# Fitting a minibinder to phosphoglycerate mutase

The surface this binder covers is built from helices and loops, with aromatic and aliphatic side chains lying among charged ones. It belongs to the 2,3-diphosphoglycerate-dependent phosphoglycerate mutase of Eubacteriales, and the 72-residue minibinder meets it with two helices.

Target sequence: MKLYVTRHGQTQYNIEVRICGRANVRLTEKGISQAHELAQSMQDTDVDLIISSPLVRAKETADIVGAAIGVPVEVDDRLAERDYGVIDGTYEGTPGFMEQWVQFGYQYPEGESLLKVVQRVYNFLDDIKQRYADKKVMVISHGGVCRVINSYFESLDNEDFFKFNLGNCKVLQYDL

Starting binder: QEDFEEAKERLMERYEEEREALYEELMETDDDEEKEDLAEELDELKGEFAGELFRLIQEHQRRRGRDGMRRR

Structure prediction before any mutation:
Amino acid sequence: MKLYVTRHGQTQYNIEVRICGRANVRLTEKGISQAHELAQSMQDTDVDLIISSPLVRAKETADIVGAAIGVPVEVDDRLAERDYGVIDGTYEGTPGFMEQWVQFGYQYPEGESLLKVVQRVYNFLDDIKQRYADKKVMVISHGGVCRVINSYFESLDNEDFFKFNLGNCKVLQYDL
Amino acid sequence: QEDFEEAKERLMERYEEEREALYEELMETDDDEEKEDLAEELDELKGEFAGELFRLIQEHQRRRGRDGMRRR
């Protein structure tokens, strides 16, 4: 199957450099514009369906794209961004954040570890590989999830894993 | 061991300094296009420093492994 992976459009938390996990932040006007540009770029790809994170910023992006290219949008909870728990919405520059962020097993209070994100995202990928074997699927999710999806397809050391960055509404393509 | 903690502290201080400079620029500009560029630079900076932190940790662990083997 063919897999297209993208990150939701810009939100206010992206501009404010806030940790954006499960907080249900909406797209900015620029984020909406990015979603329309993404939709235009997907017109010729013959995507069969879109699978979106349940979070509003991803769902809004998916709905704009789905309406424009004429395909159904489904939601899968396994595509939600990492749950940062009690630190969600705080400034990323808070001391200690980076040291915790690079630890695969660290679980933020009331949140989840990166290992948990890998577990649910890899489970999702294995599932859609079986369910949509001959389909072209577009996934709309978040920066952290897109990094995890990339690691399913690419052999990376830890440095390259964390250096991975996918811009808002930018698209990567994989053979799954 | 003592060099690792000092090196890590210097690395994180560098990251903190560079991040704050970009964040200050982002908060001072009224240009939406410039805001977008600066936000992207902050994401890239985070990834680069995370990668450097892992490299430093790996070097520290490799040195501890060599020291342990020499004692055996």
């Amino acid at each position: 199957m063919k897999l297209y992976v993208t990150r939701h459009g810009q939100t206010q938390y992206n501009i404010e450099v806030r940790i954006c996990g499960r907080a249900n932040v909406r797209l900015t006007e620029k984020g909406i514009s990015q979603a329309h540009e993404l939709a235009q770029s997907m017109q010729d790809t013959d995507v069969d369906l879109i699978i979106s994170s349940p979070l509003v910023r991803a769902k809004e992006t998916a709905d704009i794209v789905g309406a424009a290219i004429g395909v159904p949008v489904e939601v899968d909870d396994r595509l939600a961004e990492r749950d940062y728990g009690v630190i969600d919405g705080t400034y990323e520059g808070t001391p200690g954040f980076m040291e915790q962020w690079v630890q695969f097993g660290y679980q933020y209070p009331e949140g989840e570890s990166l290992l948990k994100v890998v577990q649910r995202v890899y489970n999702f990928l294995d599932d859609i590989k079986q369910r949509y074997a001959d389909k072209k699927v577009m996934v709309i999710s978040h920066g952290g999830v897109c990094r995890v999806i990339n690691s399913y397809f690419e052999s990376l050391d830890n440095e390259d894993f964390f250096k991975f960055n996918l811009g808002n509404c930018k698209v990567l393509q994989y053979d799954l | 061991q003592e060099d690792f903690e000092e090196a890590k502290e210097r690395l994180m201080e560098r990251y903190e300094e560079e991040r704050e400079a970009l964040y200050e620029e982002l908060m001072e500009t009224d240009d939406d296009e410039e805001k977008e560029d600066l936000a992207e630079e902050l994401d890239e900076l985070k990834g680069e420093f995370a990668g450097e932190l892992f490299r430093l940790i790996q070097e520290h662990q490799r040195r501890r492994g060599r020291d342990g083997m020499r004692r055996r």

All structures and outcomes here are computed predictions, plausible but untested by experiment. Each mutant is compared with the parent sequence, the best design up to that point.

## 1. A50D/F54V/R55K

On binder helix 2, Ala50 rests against target Trp101 and Phe162, Phe54 against target Phe104, Asn158 and Phe162, and Arg55 pairs with target Glu159. The mutant ranks worse and is dropped. Its placement is uncertain, but a carboxylate pressed against aromatic rings is a plausible cost.

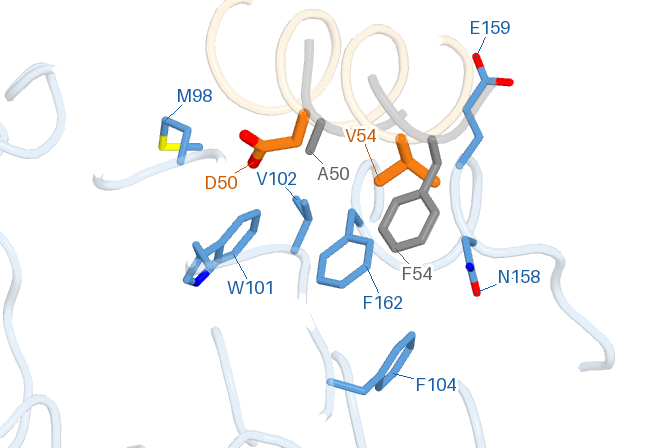
F54V and A50D near target Trp101, Phe104 and Phe162, with old side chains gray, new ones orange and target residues blue. Throughout, dashed lines are the polar contacts of just the one model drawn; the text counts only contacts that most of the models share.

## 2. D43S/E48M

Binder Asp43 and Glu48 form salt bridges with target Arg7 and Lys163, respectively. The ranking hardly moves, so the parent sequence stays. Ser43 hydrogen-bonds to target Asn165, Met48 only grazes Lys163, and binder Ala50 gains target Met98. The bridges seem dispensable, or else are compensated.

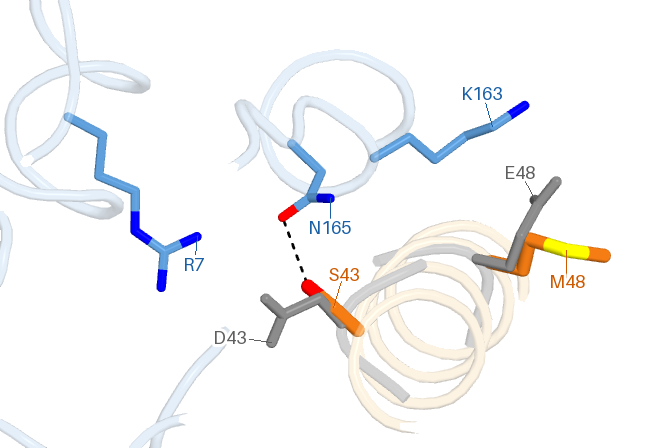
D43S and E48M with target Arg7, Lys163 and Asn165.

## 3. M12N/L26S/G47L/G51K

On binder helix 1, Met12 contacts target Met98 and Glu99, and Leu26 contacts target Ile15. On helix 2, Gly47 and Gly51 both skim target Phe162. The calculation disfavors this mutant, which is discarded. No reliable arrangement emerges; lost hydrophobic contact and crowding at the glycines are both possible causes.

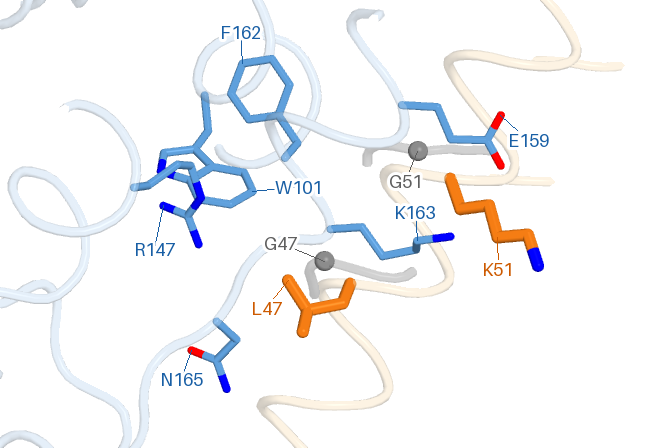
G47L and G51K with target Trp101, Glu159, Phe162 and Lys163.

## 4. Q58D

Gln58, on binder helix 2, has no lasting contact with the target. The mutant scores about level with the parent sequence, which is retained. Although its docking is uncertain, the result suggests that this position matters little here.

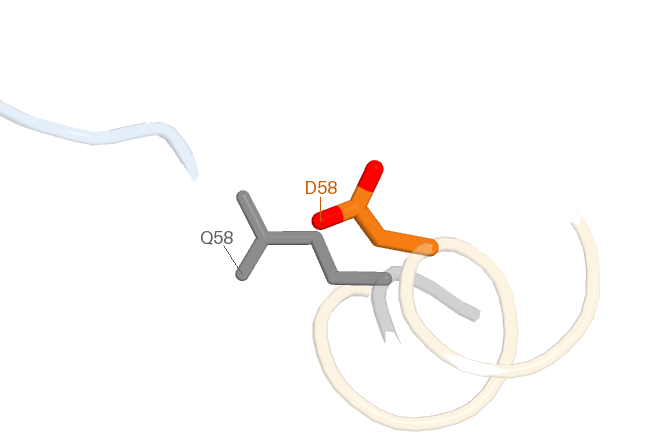
Q58D, with no target residue near enough to draw.

## 5. E36D/E59D

Binder Glu36 forms a salt bridge with target Lys30 and a hydrogen bond with target Gln34; binder Glu59 has no steady partner. Neither gain nor loss is predicted, and the parent sequence stands. The new contacts cannot be assigned, but both mutations preserve charge, which may explain the tolerance.

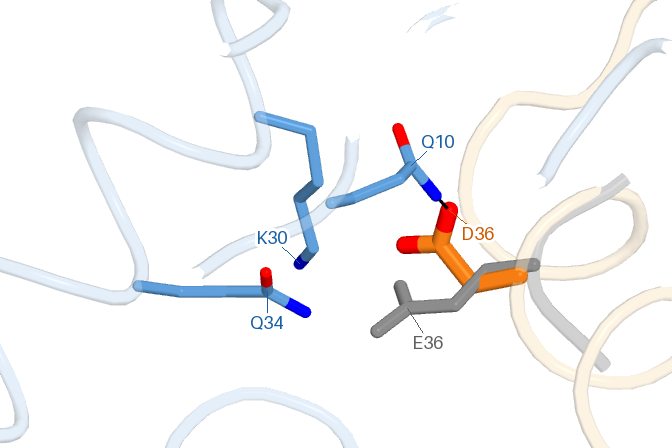
E36D with target Gln10, Lys30 and Gln34.

## 6. K8Y/A50G

Lys8, on binder helix 1, makes no stable contact, while binder Ala50 lies against target Trp101 and Phe162. The result is a predicted gain, and both mutations carry forward. Tyr8 leans on target Glu99 and hydrogen-bonds to it. Gly50 only brushes target Met98, Trp101, Val102 and Phe162. Either the new bond or the room freed by removing a methyl group could be responsible.

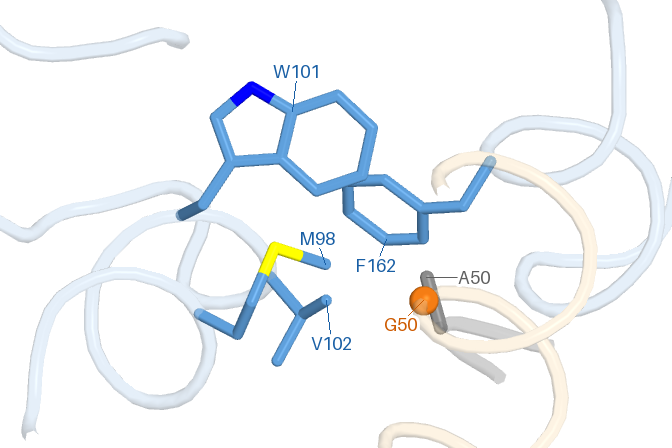
A50G with target Met98, Trp101, Val102 and Phe162.

## 7. R19E/E44I

Binder Arg19 reaches a target loop, hydrogen-bonding to Tyr91 and touching Gly93; binder Glu44 grazes target Asn165. The calculation shows no real preference, so neither mutation is kept. Glu19 preserves the Tyr91 bond, and Ile44 remains peripheral, which may explain the tie. Elsewhere, binder Glu20 and Glu48 lose their links to target Tyr91 and Lys163.

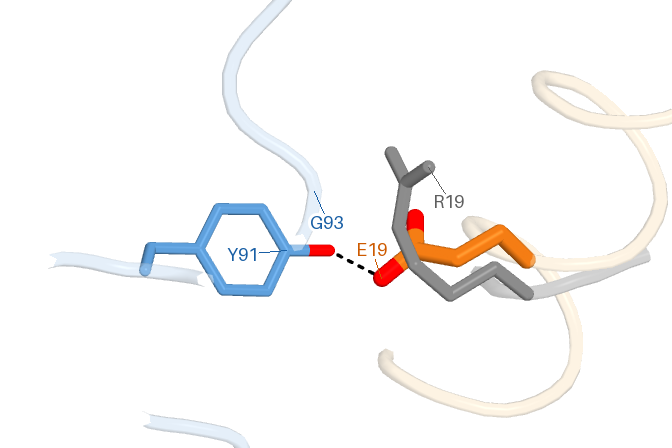
R19E with target Tyr91 and Gly93.

## 8. L26Y/G47F/G51Y

Aromatic rings replace binder Leu26, which contacts target Ile15, and the two glycines that skim target Phe162 and Lys163. The mutant scores far below the parent sequence and is dropped. It cannot be placed reliably, perhaps because at least one ring finds no room.

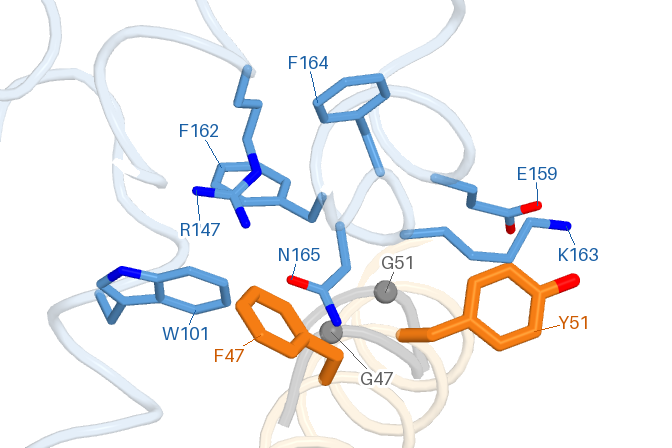
G47F and G51Y with target Trp101, Glu159, Phe162 and Lys163.

## 9. M12N/E20V/E48W/F54L

Binder Met12 now just reaches target Glu99, Glu20 hydrogen-bonds to target Tyr91, and Glu48 pairs with target Lys163. Binder Phe54 covers target Val102, Phe104, Asn158 and Phe162. A predicted loss leaves the parent sequence in place. With four mutations and no dependable geometry, the cause is unresolved.

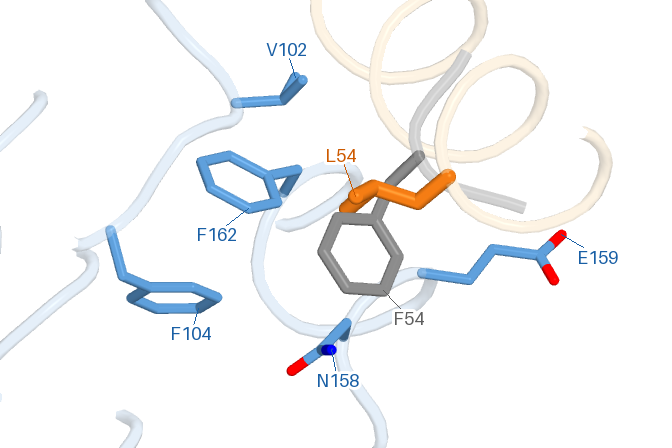
F54L with target Val102, Phe104, Asn158 and Phe162.

## 10. K46F

Lys46, on binder helix 2, lies along target Phe97, Met98 and Trp101 and forms a salt bridge with target Glu92. The mutant ranks better and becomes the parent sequence. Phe46 touches the same four residues without the bridge. This lone mutation earns the credit, probably because a ring suits the largely hydrophobic site better than a charged chain does. The gain comes even though binder Asp43 now lies near the like-charged Glu92.

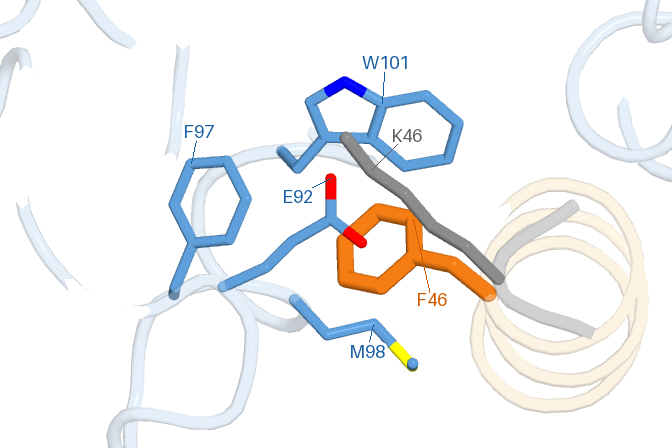
K46F with target Glu92, Phe97, Met98 and Trp101.

## 11. G47F/Q58D

Binder Gly47 lightly touches target Trp101, Phe162 and Lys163, and binder Gln58 still lacks a partner. The calculation favors the pair, and both are kept. Phe47 settles against target Trp101, Arg147, Lys163 and Asn165. Binder Ala39 takes over target Ile15 from binder Leu26, while binder Tyr23 and Asp43 lose target Val17 and Arg7.

Asp58 makes no steady contact and was neutral alone, so the ring probably supplies the gain by filling vacant space. Mutant 8's loss then points toward G51Y or L26Y, although its parent sequence differed.

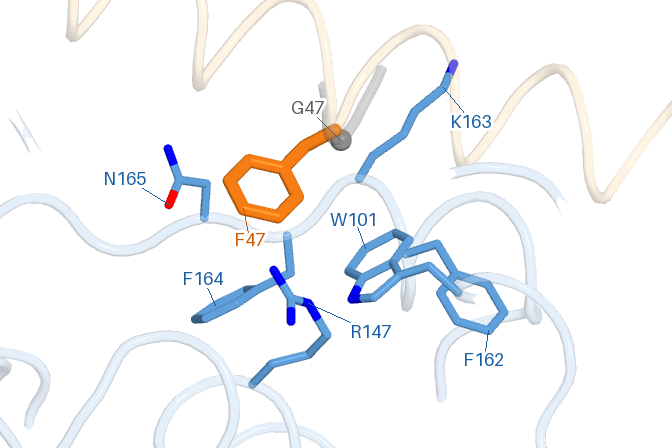
G47F with target Trp101, Arg147, Lys163 and Asn165.

## 12. R19F/A39R/F54A

Binder Arg19 contacts target Tyr91 and the Gly93 backbone, Ala39 meets target Ile15, and Phe54 spans target Val102, Phe104, Asn158 and Phe162. This mutant scores above the parent sequence and replaces it.

Phe19 lies against target Val17, Tyr91 and Gly93. Arg39 hydrogen-bonds to the backbone of target Asn14 and pairs with target Glu92. Ala54 retains Asn158 and Phe162, and binder Asp58 now hydrogen-bonds to Asn158, though binder Arg55 loses its salt bridge. Better packing on the loops may contribute, but no mutation is isolated.

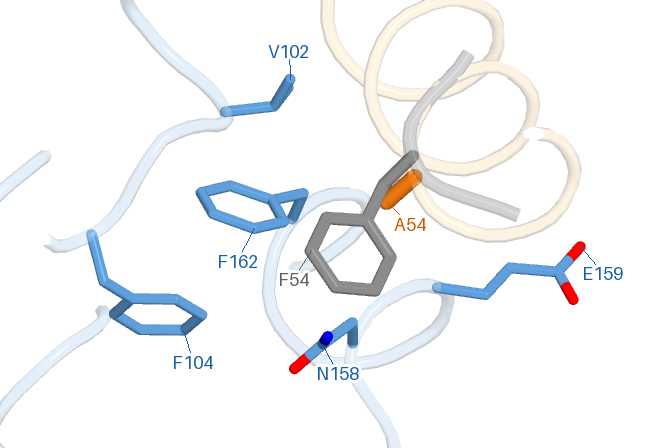
F54A with target Val102, Phe104, Asn158 and Phe162.

## 13. G51L/L53V/R55K

Binder Gly51 skims target Glu159, Phe162 and Lys163; Leu53 rests on target Met98, Glu99 and Val102; and Arg55 touches Glu159. The predicted loss is large, and the mutant is rejected. Its contacts are uncertain, but every mutant enlarging Gly51 has lost, suggesting that the opposing target helix leaves no room. Shortening Leu53 may also cost packing.

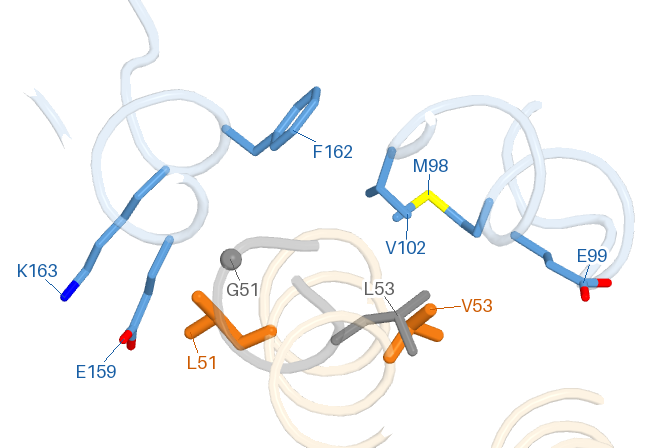
L53V and G51L with target Met98, Val102, Glu159 and Phe162.

## 14. E16Y/E36D/R39L/L42M

Binder Glu16 touches target Pro95, Glu36 pairs with target Lys30, Arg39 engages target Asn14 and Glu92, and Leu42 meets target Val17. The combination ranks better, and all four mutations carry forward.

Tyr16 covers target Gly93, Pro95 and Glu99, hydrogen-bonding to Glu99 and the Gly96 backbone. Leu39 contacts target Ile15, while Asp36 and Met42 keep their predecessors' partners. Binder Glu20 regains target Tyr91, and binder Tyr8 loses its bond to Glu99. Tyr16, offering both a ring and a hydroxyl to the loop region, is a plausible but unproven source of the gain.

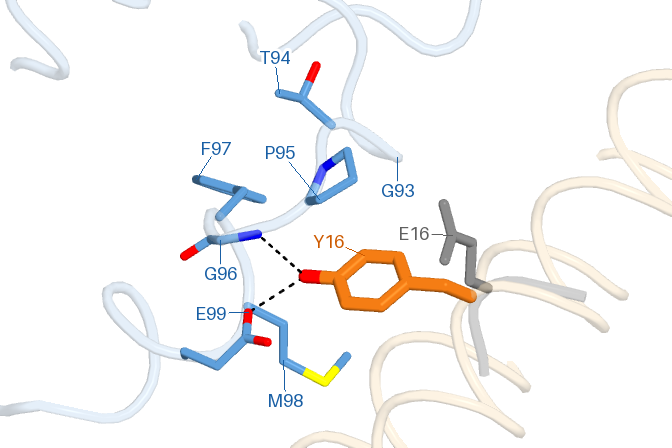
E16Y with target Gly93, Pro95, Gly96 and Glu99.

## 15. D32E/F49V/R55K

On binder helix 2, Asp32 has no regular partner, Phe49 contacts target Met98, and Arg55 again forms a salt bridge with target Glu159. The ranking is essentially unchanged, and the parent sequence remains. Glu32 stays free, Val49 still reaches Met98, and Lys55 touches Glu159 without the bridge. R55K therefore seems an unlikely cause of the losses in mutants 1 and 13.

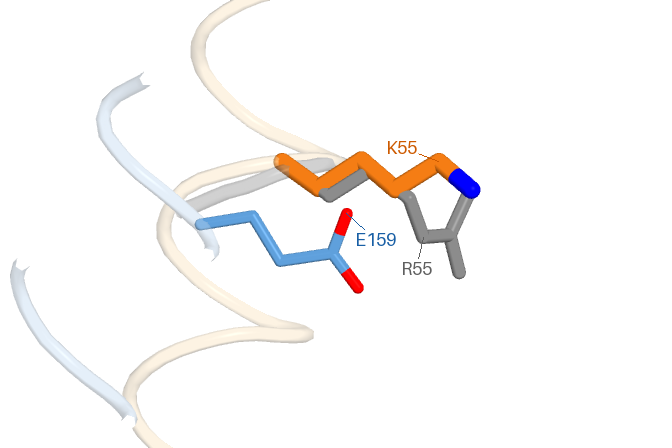
R55K with target Glu159.

## What the target wants from a binder

Mutant 14 is the best design overall. It ranks far better than the start, and its interface is predicted with confidence.

Final binder: QEDFEEAYERLMERYYEEFEALYEELMETDDDEEKDDLLEEMDELFFEFGGELARLIDEHQRRRGRDGMRRR

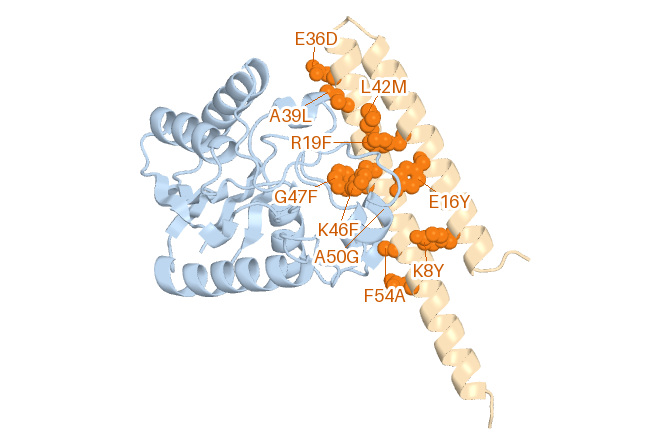
The final complex, with the target pale blue, the binder pale orange and side chains that differ from the start as orange spheres.

The predictions favor an aromatic center on binder helix 2, with Phe46 and Phe47 against target Trp101 and its neighbors. The evidence is cleanest for Phe46. Hydrophobic side chains at binder positions 12, 49 and 53 surround target Met98, while those at 39 and 42 cover target Ile15 and Val17. On helix 1, rings at 16 and 19 suit the target loop from Tyr91 to Gly96, though both arrived with other mutations.

Polar contacts complete the modelled interface: acidic binder residues 20, 36, 48 and 58 meet target Tyr91, Lys30, Lys163 and Asn158, respectively, and binder Arg55 meets target Glu159. The salt bridges at 48 and 55 appear replaceable.

Facing target Phe162, the favored design has small residues: Gly50, Gly51 and Ala54. The calculation disfavors mutants carrying aspartate at binder position 50, asparagine at 12 and, most consistently, a bulky side chain at 51, although none of these was tested alone.